# Tuning a nanobody against RepA

The target is replication protein RepA from a Candidatus Aenigmatarchaeota archaeon, possibly just one domain of it.

Target sequence: MAQERLIKRRLPSKEKSIVDIQPETDVRVRLMGTVIDTTPNSIIIDDGTGKTEVYFGEEQNITNGQLVRIITRILPLIDGFECRGEAIQVLDGFDLDLYKKARKIIKNF

The binder is a 116-residue nanobody, starting from: QVQLQESGGGLVQPGGSLRLSCAASGDISRLKDEGWYRQSPGKQRELVATIFRGRPLDHVYSVKGRFTISRENAKNAWYLQMNSLKPEDTGVYYCHAITNANGQSWGQGTQVTVSS

Backbone model:
Amino acid sequence: MAQERLIKRRLPSKEKSIVDIQPETDVRVRLMGTVIDTTPNSIIIDDGTGKTEVYFGEEQNITNGQLVRIITRILPLIDGFECRGEAIQVLDGFDLDLYKKARKIIKNF
Amino acid sequence: QVQLQESGGGLVQPGGSLRLSCAASGDISRLKDEGWYRQSPGKQRELVATIFRGRPLDHVYSVKGRFTISRENAKNAWYLQMNSLKPEDTGVYYCHAITNANGQSWGQGTQVTVSS
Repeated sequence: MAQERLIKRRLPSKEKSIVDIQPETDVRVRLMGTVIDTTPNSIIIDDGTGKTEVYFGEEQNITNGQLVRIITRILPLIDGFECRGEAIQVLDGFDLDLYKKARKIIKNF
Repeated sequence: QVQLQESGGGLVQPGGSLRLSCAASGDISRLKDEGWYRQSPGKQRELVATIFRGRPLDHVYSVKGRFTISRENAKNAWYLQMNSLKPEDTGVYYCHAITNANGQSWGQGTQVTVSS
């Protein structure tokens, strides 16, 4: 394989806190949060800034308390928005507190 | 736009109880989520308990079995009953709400300190 195969084009998803979702401009976002409940077709996550339900077409075999990363489309509604999940990944052993502290340090300067 | 005001925080000995109240500036039957978060120094804010779409979710990992959330529509208020308090429960407790339009509102916080 050529070297350019190793430089993947990332799909245009934006990492966001739930409180910062802007349905009028956000199309696809990446959320990280703790699973607080599940239903047969949805997962409810909390990231400390808010909570949101993310719909999947089928059960995701996820348990409450797991830390997850979700790529989701944002579908604007007249009164709010809906999250349609595209991918979900369990983040075993991930230290969310350390990650967020590191992001603050990486800010300009 | 909903305004939230917490009350009931304070200093309590280990093993004690406190009841936090959140008063809302409007009809809470139109909120889809009512809840409580807490934040200890140096840590992220964590969910303590919530009523999400009318369903109580008070089995949050860190307080399982000790805290109970309830709602009183007639008073536009919801409550956190905290029993068997431990020093690790020390922190600022925030009430939080989500409107049907997914707008999120936070209270200013009330301090809970558990120490002898």

The site spans several strands and loops of the target, mixing acidic D37, D46 and E53, basic K51, and hydrophobic I36, I44 and F81. Numbering runs sequentially along each chain rather than following an antibody scheme, and every mutation is on the binder. All structures and outcomes here are computed, not measured.

## F52V, L57F and N102Y

In CDR2, F52 packs against target I44 and K51, and L57 against target I36 and D37. In CDR3, N102 rests on target F81 and hydrogen bonds to its backbone. Should this design bind worse than the starting one?

Prediction: Yes, worse. No reliable pose emerges, so the three changes in shape cannot be judged separately.

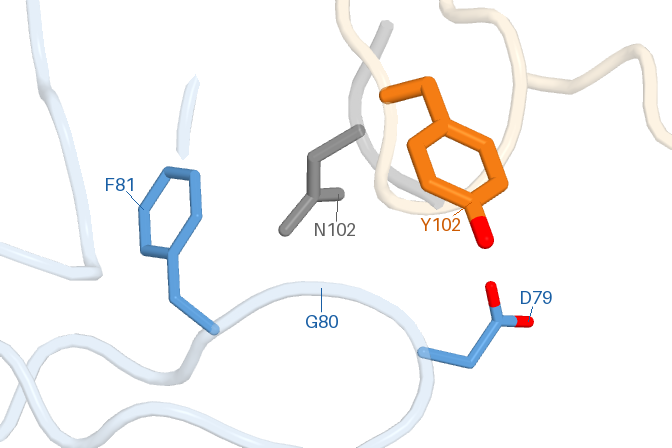
N102Y overlaid on the earlier pose near target D79, G80 and F81, with the old side chain gray, the new one orange and target residues blue. Throughout, dashed lines are the polar contacts of just the one model drawn; the text follows the consensus of the predictions, so the two can differ.

## R55Y and N102W

R55, in CDR2, forms a salt bridge with target D37, while N102 holds target F81. Do two aromatic replacements damage the interface?

Prediction: Yes, binding likely suffers. The placement becomes uncertain. Tyrosine cannot form a salt bridge, and tryptophan may be too bulky.

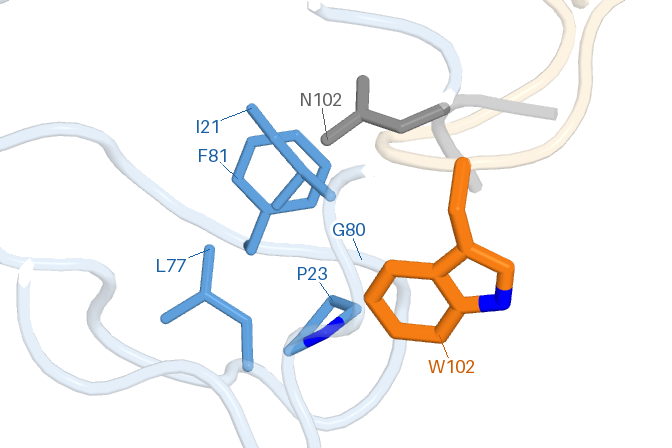
N102W overlaid on the earlier pose near target L77, G80 and F81.

## N102W and Q104E

The same tryptophan now accompanies a change at Q104, which grazes target I18, T49, G50 and K51. Does this pair impair binding?

Prediction: Yes, binding is impaired, again without a dependable pose. The shared N102W is a suspect, though it is never tested alone.

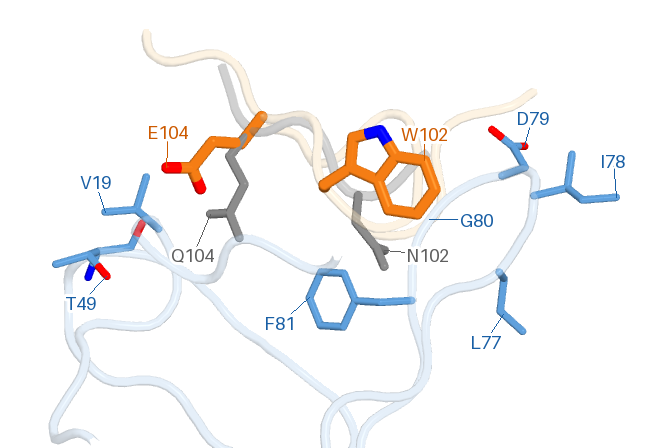
N102W and Q104E overlaid on the earlier pose near target T49, D79 and F81.

## T50E, I98E and A101V

T50 in CDR2 and I98 in CDR3 both press on target K51, and A101 lies against target D79. Which way do these mutations push binding?

Prediction: Downward, with no clear docking. Glutamates look complementary to lysine, but burying two near target D46 may cost more than it returns.

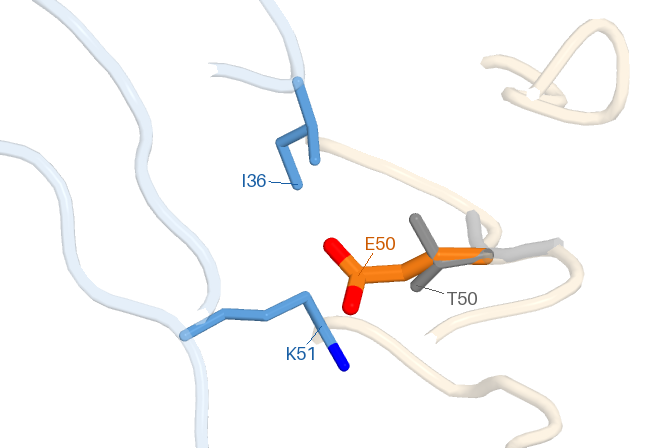
T50E overlaid on the earlier pose near target I36 and K51.

## D33R, I98T and N102S

D33, in CDR1, makes a salt bridge with target K51. I98 touches that lysine too, and N102 meets target F81. Should this design fall behind the current lead?

Prediction: Yes, it should bind worse. The complex is unresolved. Arginine could repel the lysine, although the two smaller side chains may also contribute.

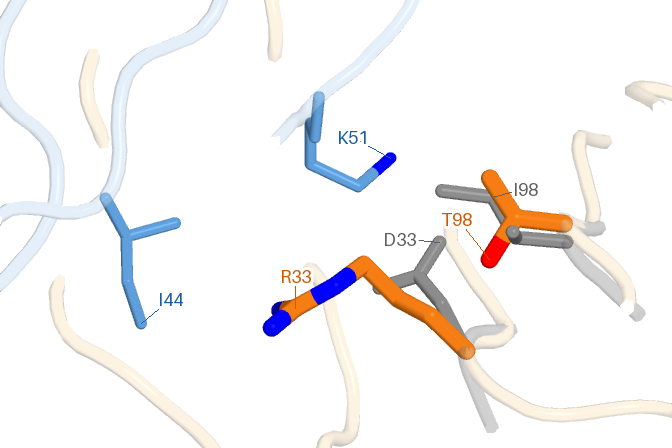
D33R and I98T overlaid on the earlier pose near target I44 and K51.

## T50Q

Here only T50, which sits against target K51, changes. Does glutamine harm the interface?

Prediction: Yes, binding likely suffers, and no trustworthy pose remains. Even a neutral replacement loses, suggesting that space here is tight.

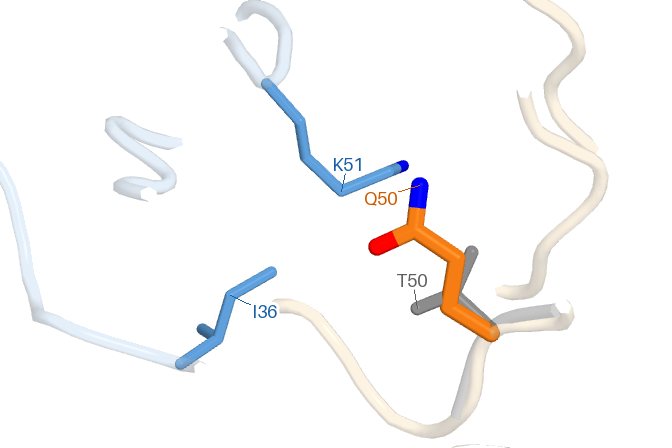
T50Q overlaid on the earlier pose near target I36 and K51.

## N100F and G103R

In CDR3, N100 only brushes target D79, and G103 makes no consistent contact. Does this pair impair binding?

Prediction: No, it improves binding greatly, and this design becomes the current lead. F100 has no stable target contact, and R103 just skims target D79 and G80. Binder K32 gains packing on target E53, while binder Y37 trades its hydrogen bond to target K51 for one to the G50 backbone.

These contacts hardly explain so large a gain. A better loop shape or attraction to the acidic target D79 might, but neither mutation is isolated.

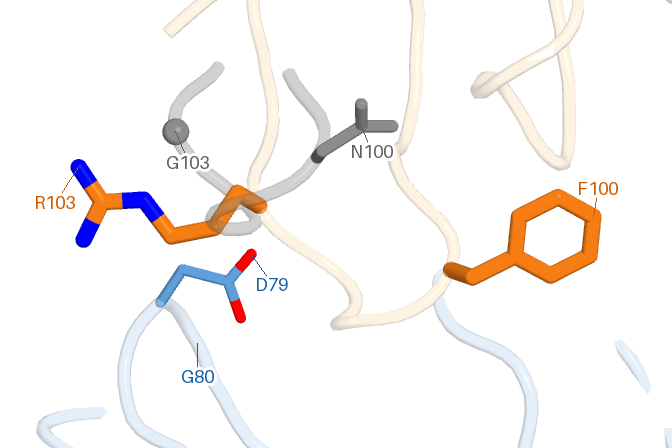
G103R and N100F near target D79 and G80.

## F52Y

In the current lead, F52 lies across target D37, T39, I44 and E53. Which way does an added hydroxyl push binding?

Prediction: Sharply downward. The tyrosine hydrogen bonds to the target E53 backbone but leaves target D37 and T39. Binder R53 loses its bond to target Y55, and binder N102 its bond to target F81. Accommodating the hydroxyl seems to disturb the wider fit.

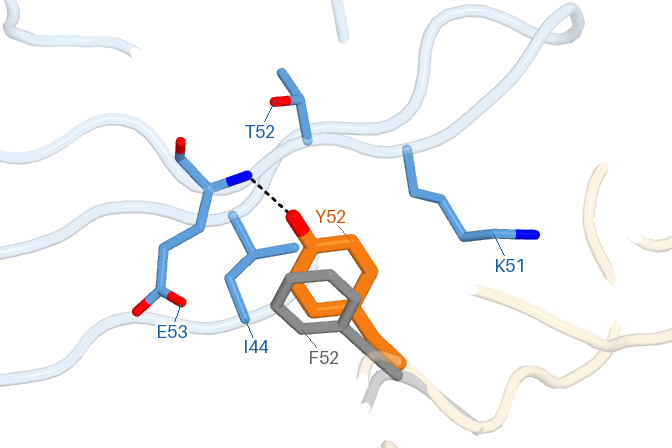
F52Y near target I44, K51, T52 and E53, with the old binder overlaid on the new pose.

## H96R

H96, at the base of CDR3, packs against target K51 and hydrogen bonds to it. Should arginine bind worse?

Prediction: Yes, far worse, with no reliable pose. A long, positive side chain is probably a poor neighbor for the lysine.

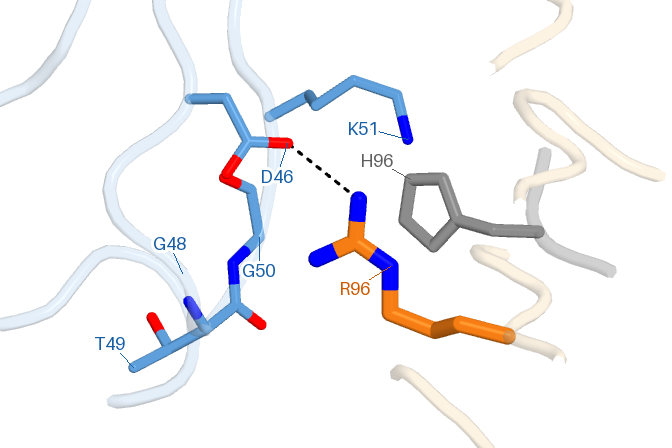
H96R near target D46, G50 and K51.

## H96A and R103K

This design shrinks H96, the partner of target K51, and swaps R103, which skims target D79 and G80. Is the interface damaged?

Prediction: Yes, binding likely suffers badly. A96 loses touch with the target, K103 barely reaches target D79, and binder F52 slips off target D37. Together with H96R, this suggests histidine fits especially well, though R103K may share the blame.

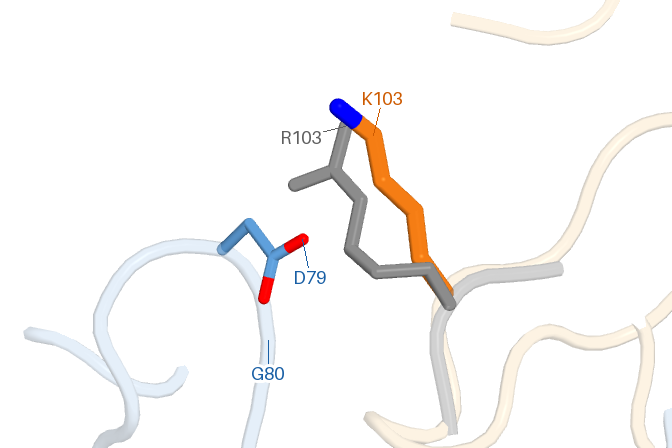
R103K near target D79 and G80.

## N102M

N102 still packs on target F81 and bonds to its backbone. Does methionine impair binding?

Prediction: Yes, severely. M102 packs against target G80 and F81, but the hydrogen bond goes, as do the salt bridges from binder K32 and D33. Asparagine's compact amide probably anchors the loop, consistent with the earlier losses involving tyrosine, tryptophan and serine.

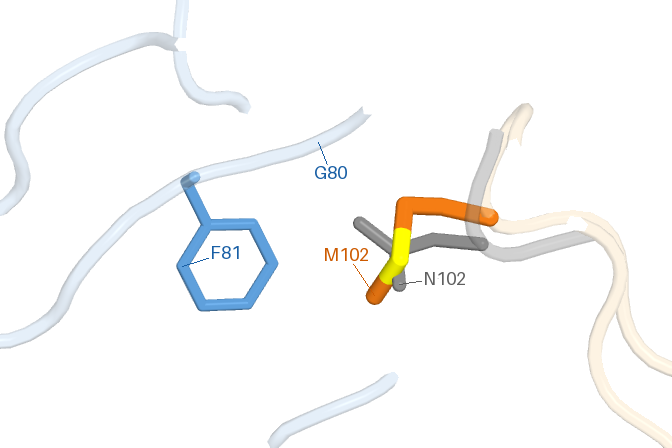
N102M near target G80 and F81, with the old binder overlaid on the new pose.

## K32R, F100R and R103G

K32, in CDR1, forms a salt bridge with target E53. F100 has no lasting contact, and R103 lightly touches target D79 and G80. Where does binding go?

Prediction: Steeply down. The pose shifts, none of the new residues holds a contact, and binder D33 loses its bridge to target K51. Keeping the charge at position 32 is not enough here, perhaps because both earlier CDR3 substitutions are gone.

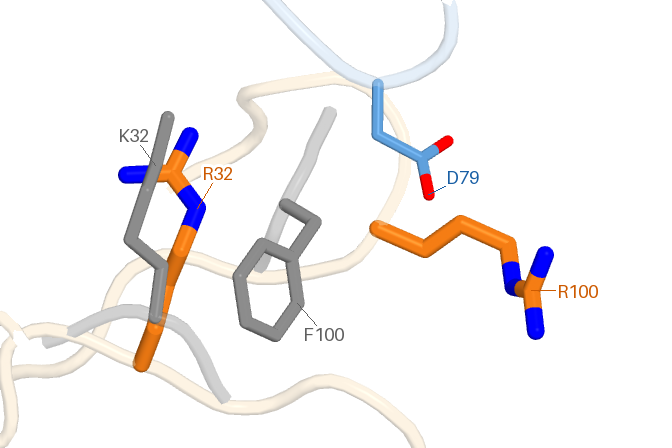
K32R and F100R with target D79, the old binder overlaid on the new pose.

## D58T, A101G and R103G

D58, in CDR2, makes no regular contact. A101 packs on target D79 and pairs backbone to backbone with target F81, while R103 grazes the same loop. Should this design bind worse?

Prediction: Yes, much worse, and its placement is uncertain. Two added glycines may leave CDR3 too flexible, although D58T cannot be excluded.

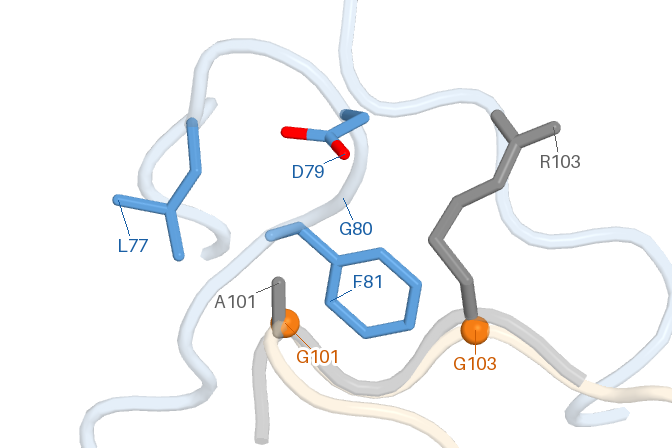
A101G and R103G near target D79, G80 and F81.

## I98L

In the current lead, I98 makes only faint contact with target I44 and K51. Does leucine damage the interface?

Prediction: No, it likely benefits binding, and I98L joins the lead. L98 packs against target K51, as does binder Y37, which lets go of target G50. Binder N102 gains a hydrogen bond to the target E53 backbone. Moving the branch point outward plausibly gives a closer fit along the lysine's hydrocarbon stem.

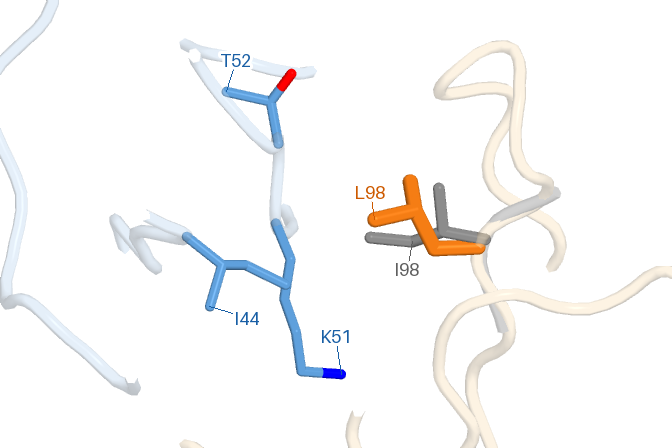
I98L near target I44, K51 and T52.

## G35L and T50I

G35, in CDR1, just brushes target K51, and T50 now only grazes target I36 and K51. Do larger hydrophobic residues impair binding?

Prediction: Yes, heavily, leaving no credible pose. Crowding around the lysine is a reasonable guess, and would fit the losses with T50E and T50Q.

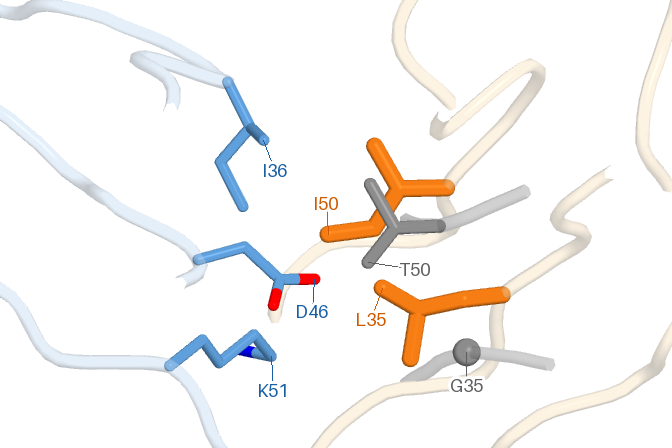
T50I and G35L near target I36, D46 and K51.

## R53H and H59K

In CDR2, R53 makes a salt bridge with target E53 and a hydrogen bond to target Y55. H59 rests on target I36. Which way does binding move?

Prediction: Far downward. Neither replacement keeps a steady contact, and binder Y37 stops packing on target K51. Histidine, shorter and mostly neutral, probably cannot do arginine's job, but H59K may matter too.

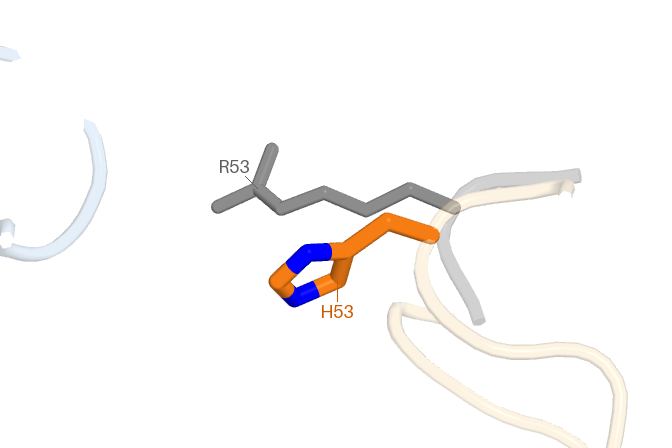
R53H, with the old binder overlaid on the new pose and no target residue close enough to draw.

## D33S, L57I and Q104N

D33 packs against target I44 and K51, forming a salt bridge with the lysine. L57 covers target I36 and D37. Q104 touches target G50 and bonds to the T49 and K51 backbones. Should this design bind worse?

Prediction: No, it should bind better, and all three mutations carry forward. S33 hydrogen bonds to target K51, I57 keeps the same partners, and N104 retains the G50 contact and the K51 backbone bond. The contacts offer no clear explanation, but they suggest the salt bridge is dispensable.

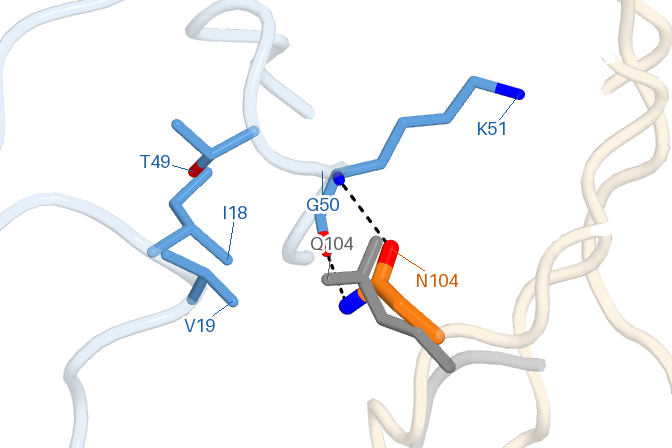
Q104N near target T49, G50 and K51.

## S33D, R53H and N104E

S33 bonds to the target K51 side chain and N104 to its backbone, while R53 holds target E53 and Y55. Does this combination damage the interface?

Prediction: Yes, binding likely suffers greatly, with no dependable pose. Removing a positive charge and adding two negative ones may suit this acidic surface poorly.

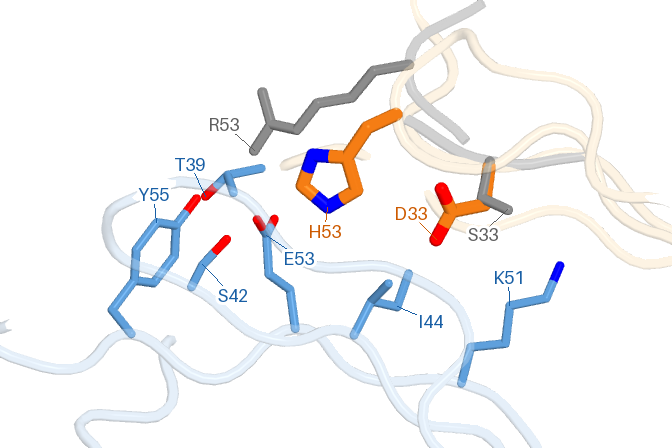
R53H and S33D overlaid on the earlier pose near target K51, E53 and Y55.

## What RepA wants from a binder

The best design carries D33S, L57I, I98L, N100F, G103R and Q104N. It has a confidently modelled interface and is predicted to bind far better than the start.

Final sequence: QVQLQESGGGLVQPGGSLRLSCAASGDISRLKSEGWYRQSPGKQRELVATIFRGRPIDHVYSVKGRFTISRENAKNAWYLQMNSLKPEDTGVYYCHALTFANRNSWGQGTQVTVSS

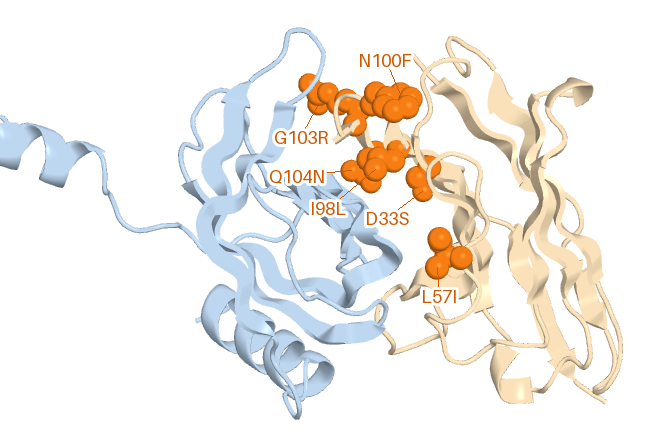
The final complex, with the target pale blue, the binder pale orange and side chains that differ from the start as orange spheres.

The predictions favor a close, mostly neutral enclosure for target K51: small polar S33 and T50, with Y37, L47, H96 and L98 packed around it. They disfavor enlarging binder positions 50 and 96.

Positive side chains suit the target's acids: binder K32 and R53 meet E53, and binder R55 meets D37. Binder position 52 prefers phenylalanine to tyrosine, and a branched hydrophobic residue at 57 covers target I36.

In CDR3, the predictions favor A101 and the short amides N102 and N104 for bonding to the target backbone, with F100 and R103 kept together. Avoid bulk at 102 and be wary of added glycines or glutamates, though those were only tested alongside other mutations.